User: What surface does this minibinder cover on its target, a recombinase family protein from Pseudomonadota?

Target: MARTFAYCRVSTADQTTDNQVREIAAAEFAIDPKRVVEETVSGSVAALERAGFARLVDRLEAEDVLIVTKLDRLGRNAMDVRATVERLAADGVRVHCLALGGVDLTSAAGKMTMGVLSAVAEFERDLLI

Starting binder: SLEEIAKIAKTIRQLKALIKWAERSIAKALGKPLKRRDRIRFERLMKRPARKVIRNLIRAIREERRRRRRNQ

Predicted structure:
């Protein structure tokens, strides 16, 4: 059975994830409140080092769907986001990001678009020289 | 077809959004905004990978259309 999860993140405890939850519902994803995972953690922390996200990833199964509002929920930089999406795709999880028009990042077209992140990593390396 | 044109347009919008996000992500990692010359260089550098994605998408669409026509 396909299950739909949402991951919502804020950087400080006085922020709320309510806008993210409402945005996901407005995009016509009906999500069981039990499958909405929320946490307070800095976006500079790698995705799989975030305790709430790591527990969510362990909980996800093949054919599950994960919804995030923005890419920084999936990683701290381009390389981290690409690695996270590749990990989830390898587990059979579909990943949608609303800021990219709700695209399934694990679809054929989504994988093509994610491929540009290699050029981003190259540019980042050049800037550090 | 209209469906194919819409898919390409959607992918272009997605690519633009992804590249914009990547630019902001680099600036965050540096702790400061990119200088204008570096922003222009980034945008120029990303043109080739972005065109390759669109070209590959169009090729995939055309191959699927040929396959469907042979199976009819």
């Amino acid at each position: 059975m396909a299950r739909t999860f949402a991951y919502c993140r804020v950087s400080t405890a006085d922020q709320t994830t309510d806008n993210q939850v409402r945005e996901i519902a407005a995009a016509e994803f009906a999500i069981d409140p039990k499958r909405v995972v929320e946490e307070t953690v800095s976006g500079s922390v790698a995705a799989l080092e975030r305790a709430g996200f790591a527990r969510l990833v362990d909980r996800l199964e093949a054919e599950d769907v994960l919804i995030v509002t923005k890419l920084d929920r999936l990683g701290r930089n381009a390389m981290d986001v690409r690695a996270t999406v590749e990990r989830l795709a390898a587990d059979g999880v579909r990943v949608h990001c609303l800021a990219l028009g709700g695209v399934d990042l694990t679809s054929a077209a989504g994988k093509m678009t994610m491929g540009v992140l290699s050029a981003v990593a190259e540019f980042e390396r050049d800037l550090l020289i | 077809s209209l469906e194919e044109i819409a898919k390409i347009a959607k992918t272009i919008r997605q690519l633009k959004a992804l590249i914009k996000w990547a630019e902001r992500s680099i600036a965050k990692a540096l702790g400061k905004p990119l200088k204008r010359r570096d922003r222009i260089r980034f945008e120029r550098l990303m043109k080739r990978p972005a065109r390759k994605v669109i070209r590959n998408l169009i090729r995939a669409i055309r191959e699927e259309r040929r396959r469907r026509r042979r199976n009819q």

Expert: A mostly hydrophobic one. The binder's two helices lie against the target's helical stretch from M112 to L127, and helix 1 also reaches target L71, A78, V81 and the loop residue V103. All structures and binding effects here are computed, and none has been tested experimentally. Each mutant is compared with the incumbent, the best design so far.

User: Binder K28, in helix 1, grazes target G43, while V53, in helix 2, rests on M112 and T113. Say whether K28→L with V53→L hurts or helps binding.

Expert: It hurts badly, by prediction. No reliable pose emerges. The longer leucine may crowd target M112, but the edits aren't tested separately.

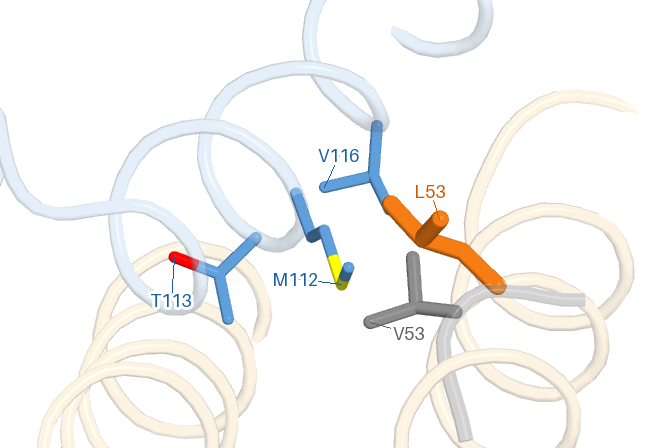
V53→L overlaid on the incumbent's pose near target M112, T113 and V116, with the old side chain gray, the new one orange and target residues blue. These views use one predicted model apiece and draw its polar contacts as dashes; the text counts only contacts that most of the models share.

User: Binder L15 touches target T113 and V116, and R41 touches F123. Are L15→I and R41→K likely to make the binder stickier?

Expert: No, likely much less sticky. I15 keeps only T113, and K41 hardly reaches F123. Both edits preserve chemical class, so shape and reach probably matter.

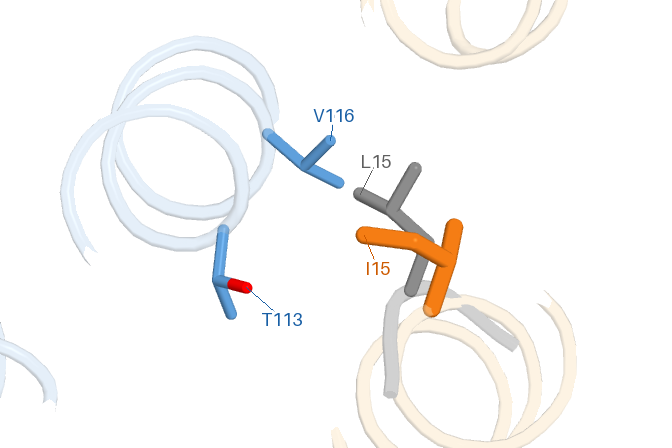
L15→I beside target T113 and V116.

User: In helix 2, D38 meets target L127, L45 meets F123 and P49 meets A119. Is the binder improved by D38→W, L45→Y and P49→M?

Expert: It appears not; predicted binding worsens sharply, and the binder's placement becomes uncertain. Enlarging all three side chains together may hold the helices apart.

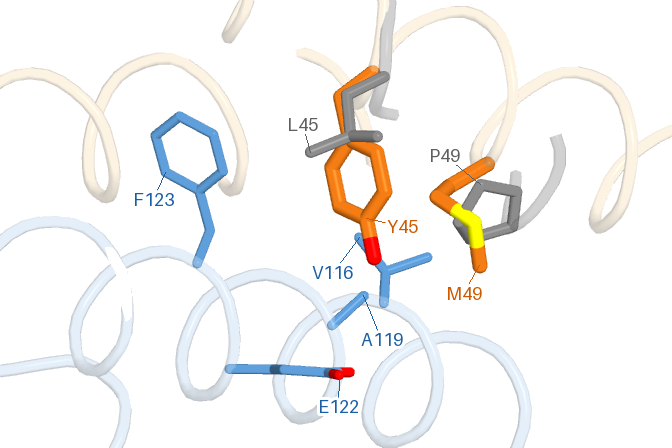
L45→Y and P49→M near target V116, A119, E122 and F123.

User: Binder L18 nestles among target T113, M114, V116 and L117. What's the binding outcome of L18→E, with L45→V and P49→Y opposite F123 and A119?

Expert: A large predicted reduction, with no trustworthy pose. Burying a charge among mostly nonpolar residues is a plausible cost, though the other edits could contribute.

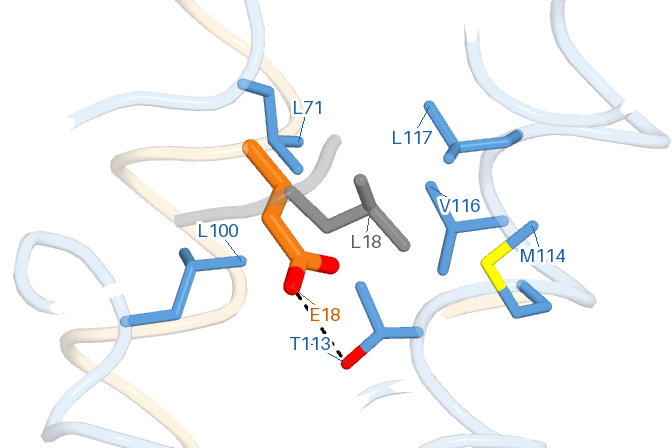
L18→E amid target L71, L100, T113, M114, V116 and L117.

User: Binder F42 lies against target V120 and F123, and P49 against A119. Do F42→I and P49→S make the association less stable?

Expert: Yes, it is predicted to become far less stable, and the complex can't be modelled reliably. Losing an aromatic ring and a rigid proline may loosen helix 2's fit.

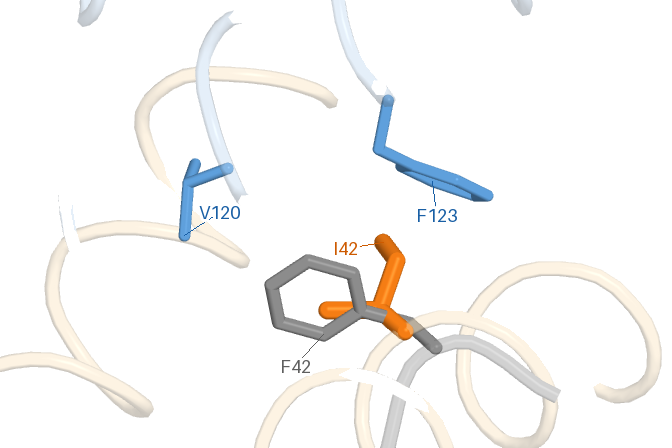
F42→I beside target V120 and F123.

User: In helix 1, A17 brushes target A99 and L100, and A29 has no lasting contact. Say whether A17→V with A29→Q hurts or helps.

Expert: It helps, in the prediction, and this mutant becomes the incumbent. V17 settles against A99 and L100, Q29 hydrogen-bonds to target N77 and E124, and binder Q14 gains a hydrogen bond to the L100 backbone. Both larger side chains seem to use spare room, one nonpolar and one polar, so the credit can't be divided.

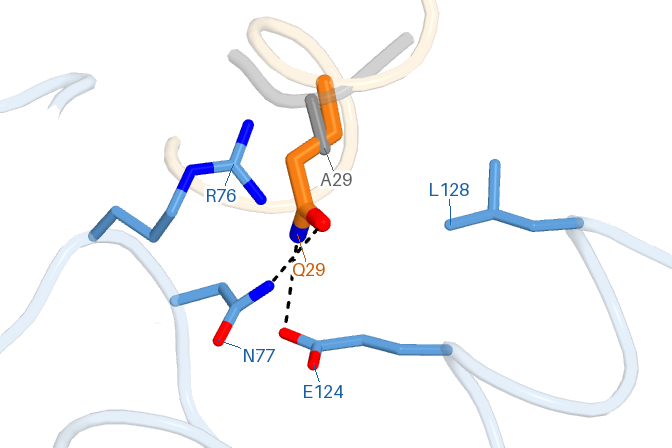
A29→Q near target R76, N77, E124 and L128.

User: Binder L15 now contacts target M112, and A22 contacts V120. Are L15→A and A22→G likely to make it stickier?

Expert: No, likely less sticky. A15 only skims target V116, and G22 only skims V120. Removing leucine's hydrophobic bulk may be the cost, though both edits trim contact.

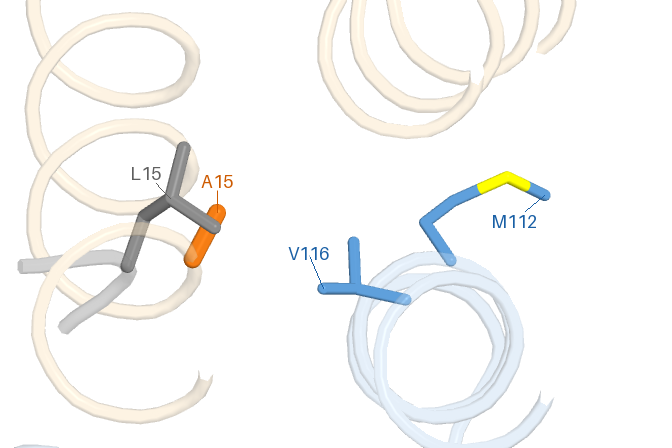
L15→A near target M112 and V116.

User: L34, in the binder's loop, grazes target L127, while L45 touches A119 and F123. Is the binder improved by L34→I and L45→F?

Expert: It appears not; predicted binding hardly changes, so the incumbent stays. I34 loses its faint contact, and F45 adds target E122. There seems to be room for a ring, without a net gain.

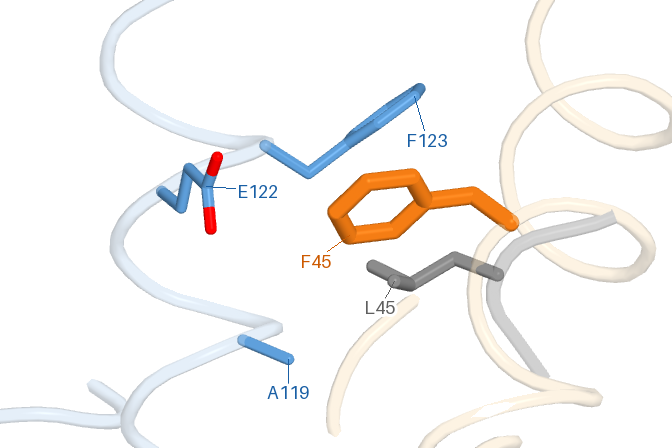
L45→F beside target A119, E122 and F123.

User: Binder T11 touches target M112, and W21 spans L71, N77, A78, V81 and L117. What's the outcome of T11→L with W21→M?

Expert: A steep predicted reduction, leaving no dependable pose. Slender methionine probably can't fill the space of tryptophan's broad ring, although T11→L may also matter.

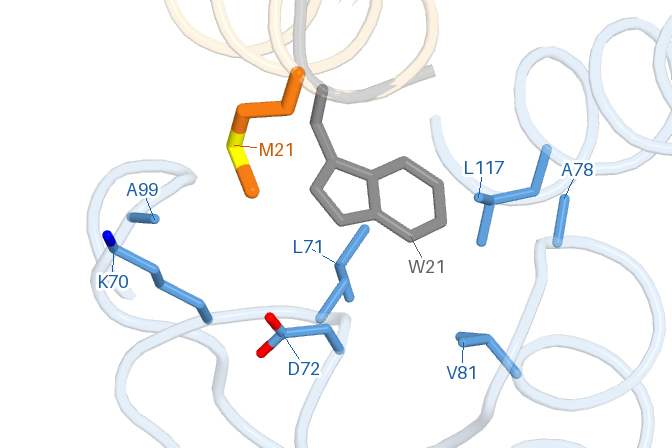
W21→M among target K70, L71, D72, A78, V81, A99 and L117.

User: Binder A22 contacts target V120, F42 contacts F123, and I58 has no steady partner. Do A22→G, F42→Y and I58→K make the association less stable?

Expert: Yes, much less stable, as modelled. G22 hardly meets V120, Y42 keeps F123, K58 stays clear of the target, and binder Q14 loses its backbone hydrogen bond. Lysine might disturb the binder's own helix packing, but that is a guess.

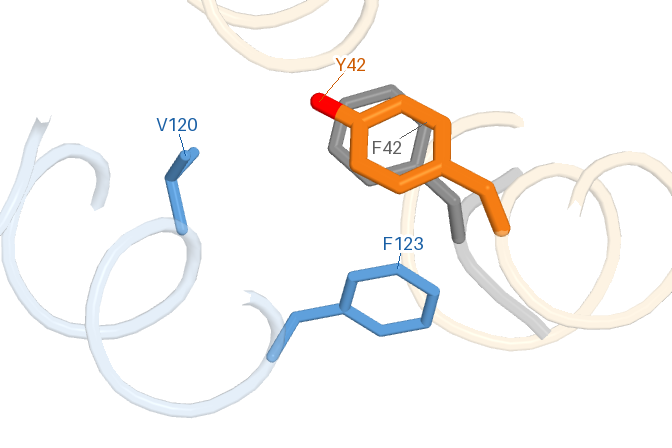
F42→Y beside target V120 and F123.

User: Binder L18 sits against target T113, V116 and L117, and D38 against L127. Say whether L18→F with D38→S hurts or helps.

Expert: It is predicted to hurt greatly, and no convincing arrangement is found. Phenylalanine may be too bulky for leucine's enclosed site, or serine too short to reach L127.

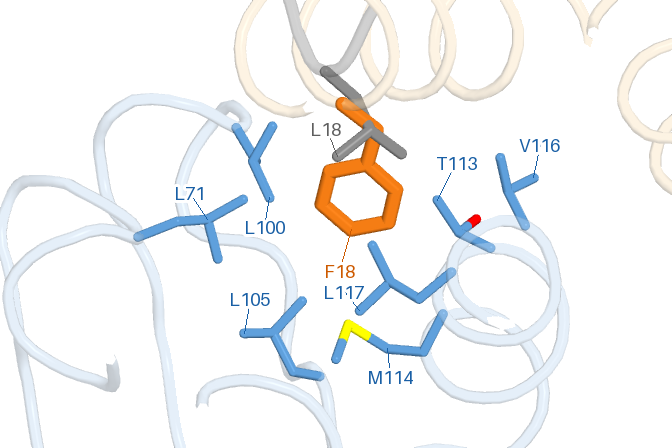
L18→F amid target L71, L100, L105, T113, M114, V116 and L117.

User: Binder L15 touches target M112, L45 touches A119 and F123, and I61 makes no stable contact. Are L15→A, L45→A and I61→L likely to make it stickier?

Expert: No, likely less sticky. A15 just brushes target V116, A45 keeps only F123, and L61 stays off the interface. Both mutants with L15→A decline, which suggests leucine's reach is useful without proving it.

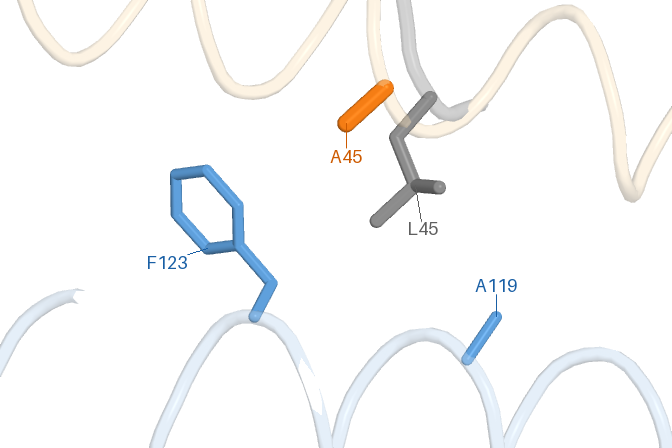
L45→A near target A119 and F123.

User: Binder L30 leans on target L127, and L45 on A119 and F123. Is the binder improved by L30→V and L45→K?

Expert: It appears not; computed binding worsens greatly. Neither new residue holds a target contact, and a new hydrogen bond from binder S25 to target E124 doesn't compensate. Valine is probably too short, and lysine poorly suited to that nonpolar patch.

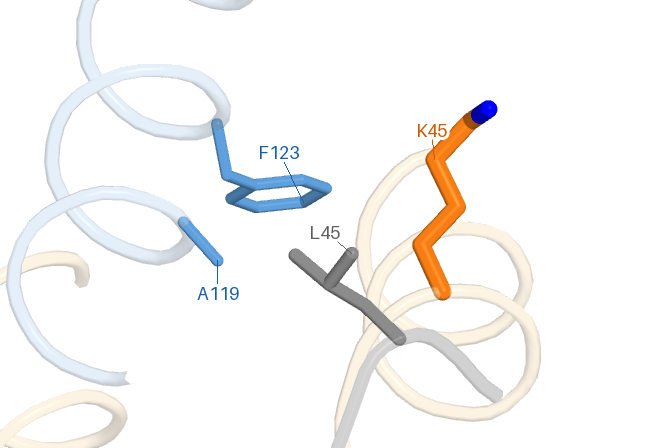
L45→K near target A119 and F123.

User: Binder A22 touches target V120, while R66 has no regular contact. What's the outcome of A22→G with R66→A?

Expert: A predicted improvement, making this the incumbent. G22 only grazes V120, and A66 remains off the target. Binder L15 gains target T113 and V116, while Q29 loses its hydrogen bond to N77. The contacts don't clearly explain the gain. A22→G also appears in two weaker mutants, so its effect may depend on the accompanying edits.

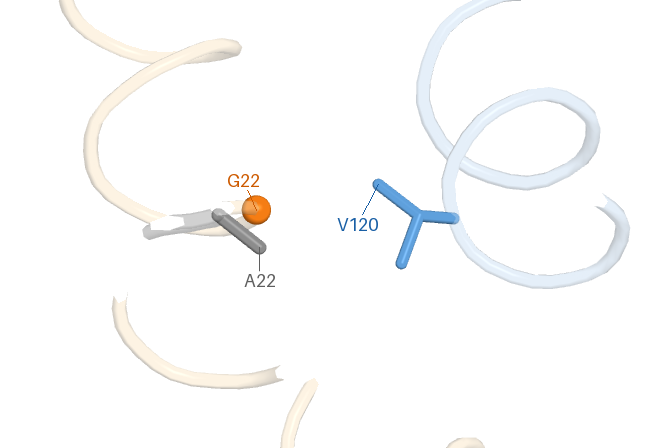
A22→G beside target V120.

User: Binder W21 still covers target L71, N77, A78, V81 and L117, and L45 meets F123. Do W21→K and L45→M make the association less stable?

Expert: Yes, far less stable, by prediction. M45 touches target E122 and F123, but K21 holds none of tryptophan's contacts. Together with W21→M, this suggests the site needs a large ring.

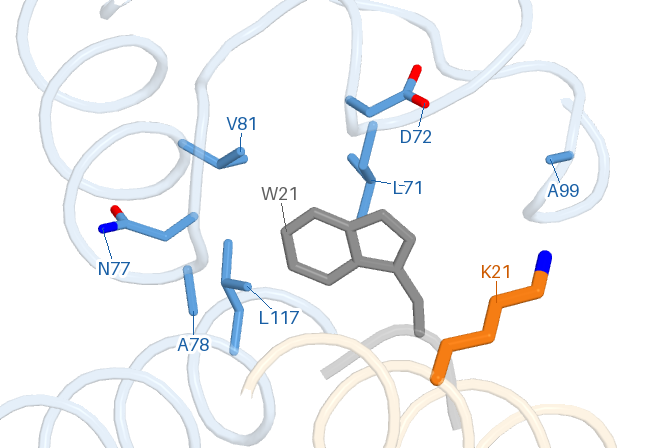
W21→K among target L71, D72, N77, A78, V81, A99 and L117.

User: Binder I5 has no steady target contact, F42 touches V120 and F123, and L45 touches F123. Say whether I5→R, F42→Y and L45→A hurt or help.

Expert: They help, according to the prediction, and all three enter the incumbent. R5 stays off the target, while Y42 and A45 keep their predecessors' partners, so the contacts leave the gain unexplained. F42→Y and L45→A each appear in a weaker mutant too, but evidently can be accommodated in this combination.

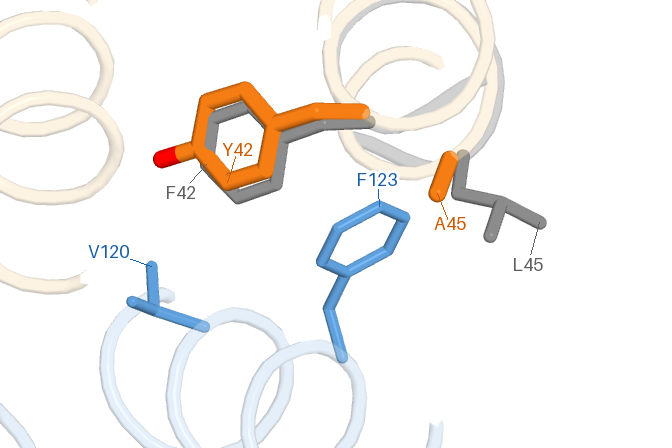
F42→Y and L45→A beside target V120 and F123.

User: Binder D38 contacts target L127, and A45 contacts F123. Are D38→N and A45→P likely to make it stickier?

Expert: No, likely far less sticky, with no credible pose. Proline lacks the backbone hydrogen a helix uses for bonding and may kink helix 2. Losing D38's charge could also contribute.

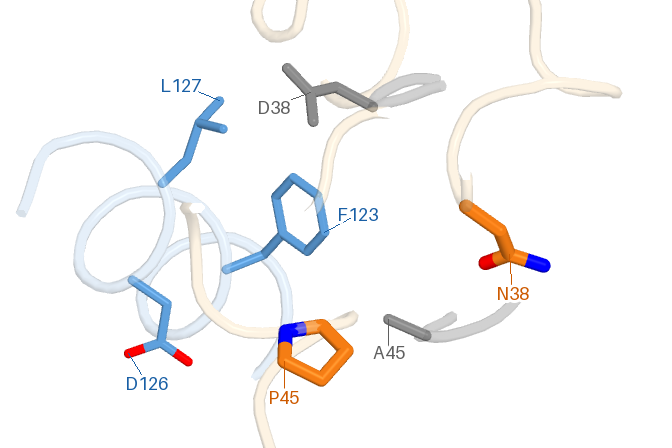
D38→N and A45→P overlaid on the incumbent's pose near target F123, D126 and L127.

User: Binder Q14 hydrogen-bonds to the backbone of target L100 and touches V103, while I19 grazes V116 and K28 grazes D72. Is the binder improved by Q14→D, I19→N and K28→M?

Expert: It appears not; predicted binding worsens. D14 touches L100 but bonds to the G101 backbone instead, and N19 and M28 lose their faint contacts. The shorter, charged aspartate may suit this loop less well, though no edit is isolated.

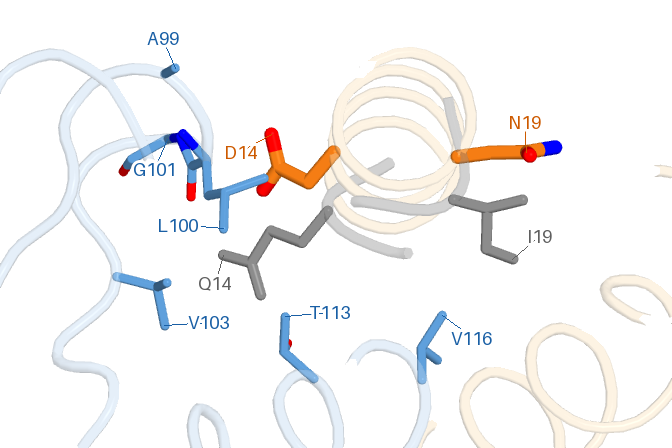
Q14→D and I19→N near target A99, L100, G101, V103, T113 and V116.

User: Which design comes out best overall?

Expert: The one carrying I5→R, A17→V, A22→G, A29→Q, F42→Y, L45→A and R66→A. It is predicted to bind far better than the start, with a confidently modelled interface.

Final binder: SLEERAKIAKTIRQLKVLIKWGERSIAKQLGKPLKRRDRIRYERAMKRPARKVIRNLIRAIREERARRRRNQ

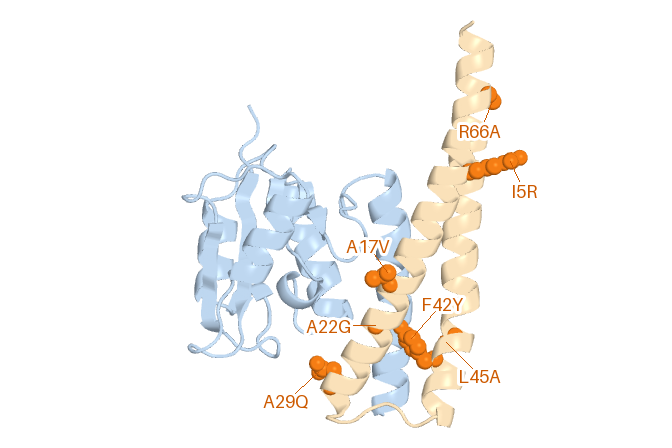
The whole final complex, with the target pale blue, the binder pale orange and side chains that differ from the start as orange spheres.

User: What does this target want from a binder?

Expert: The predictions favor a closely fitted hydrophobic center with polar edges, though the edits come in groups, so each position's preference is an inference. On helix 1, they favor tryptophan at 21 against target L71, A78, V81 and L117, leucines at 15 and 18 along T113 to L117, valine at 17 against L100, and leucine at 30 beside L128. Glutamines at 14 and 29 supply hydrogen bonds, in the final design to the backbones of target L100 and R76.

On helix 2, they favor an aromatic ring at 42 against target V120 and F123, and retaining D38 by L127, R41 by F123, M46 and P49 by A119, and V53 by M112. Position 45 can accommodate nonpolar side chains from alanine to phenylalanine.

They argue against charges at binder positions 18, 21 and 45, shrinking 15, 21 or 30, enlarging 18 or several helix 2 contacts at once, and proline at 45.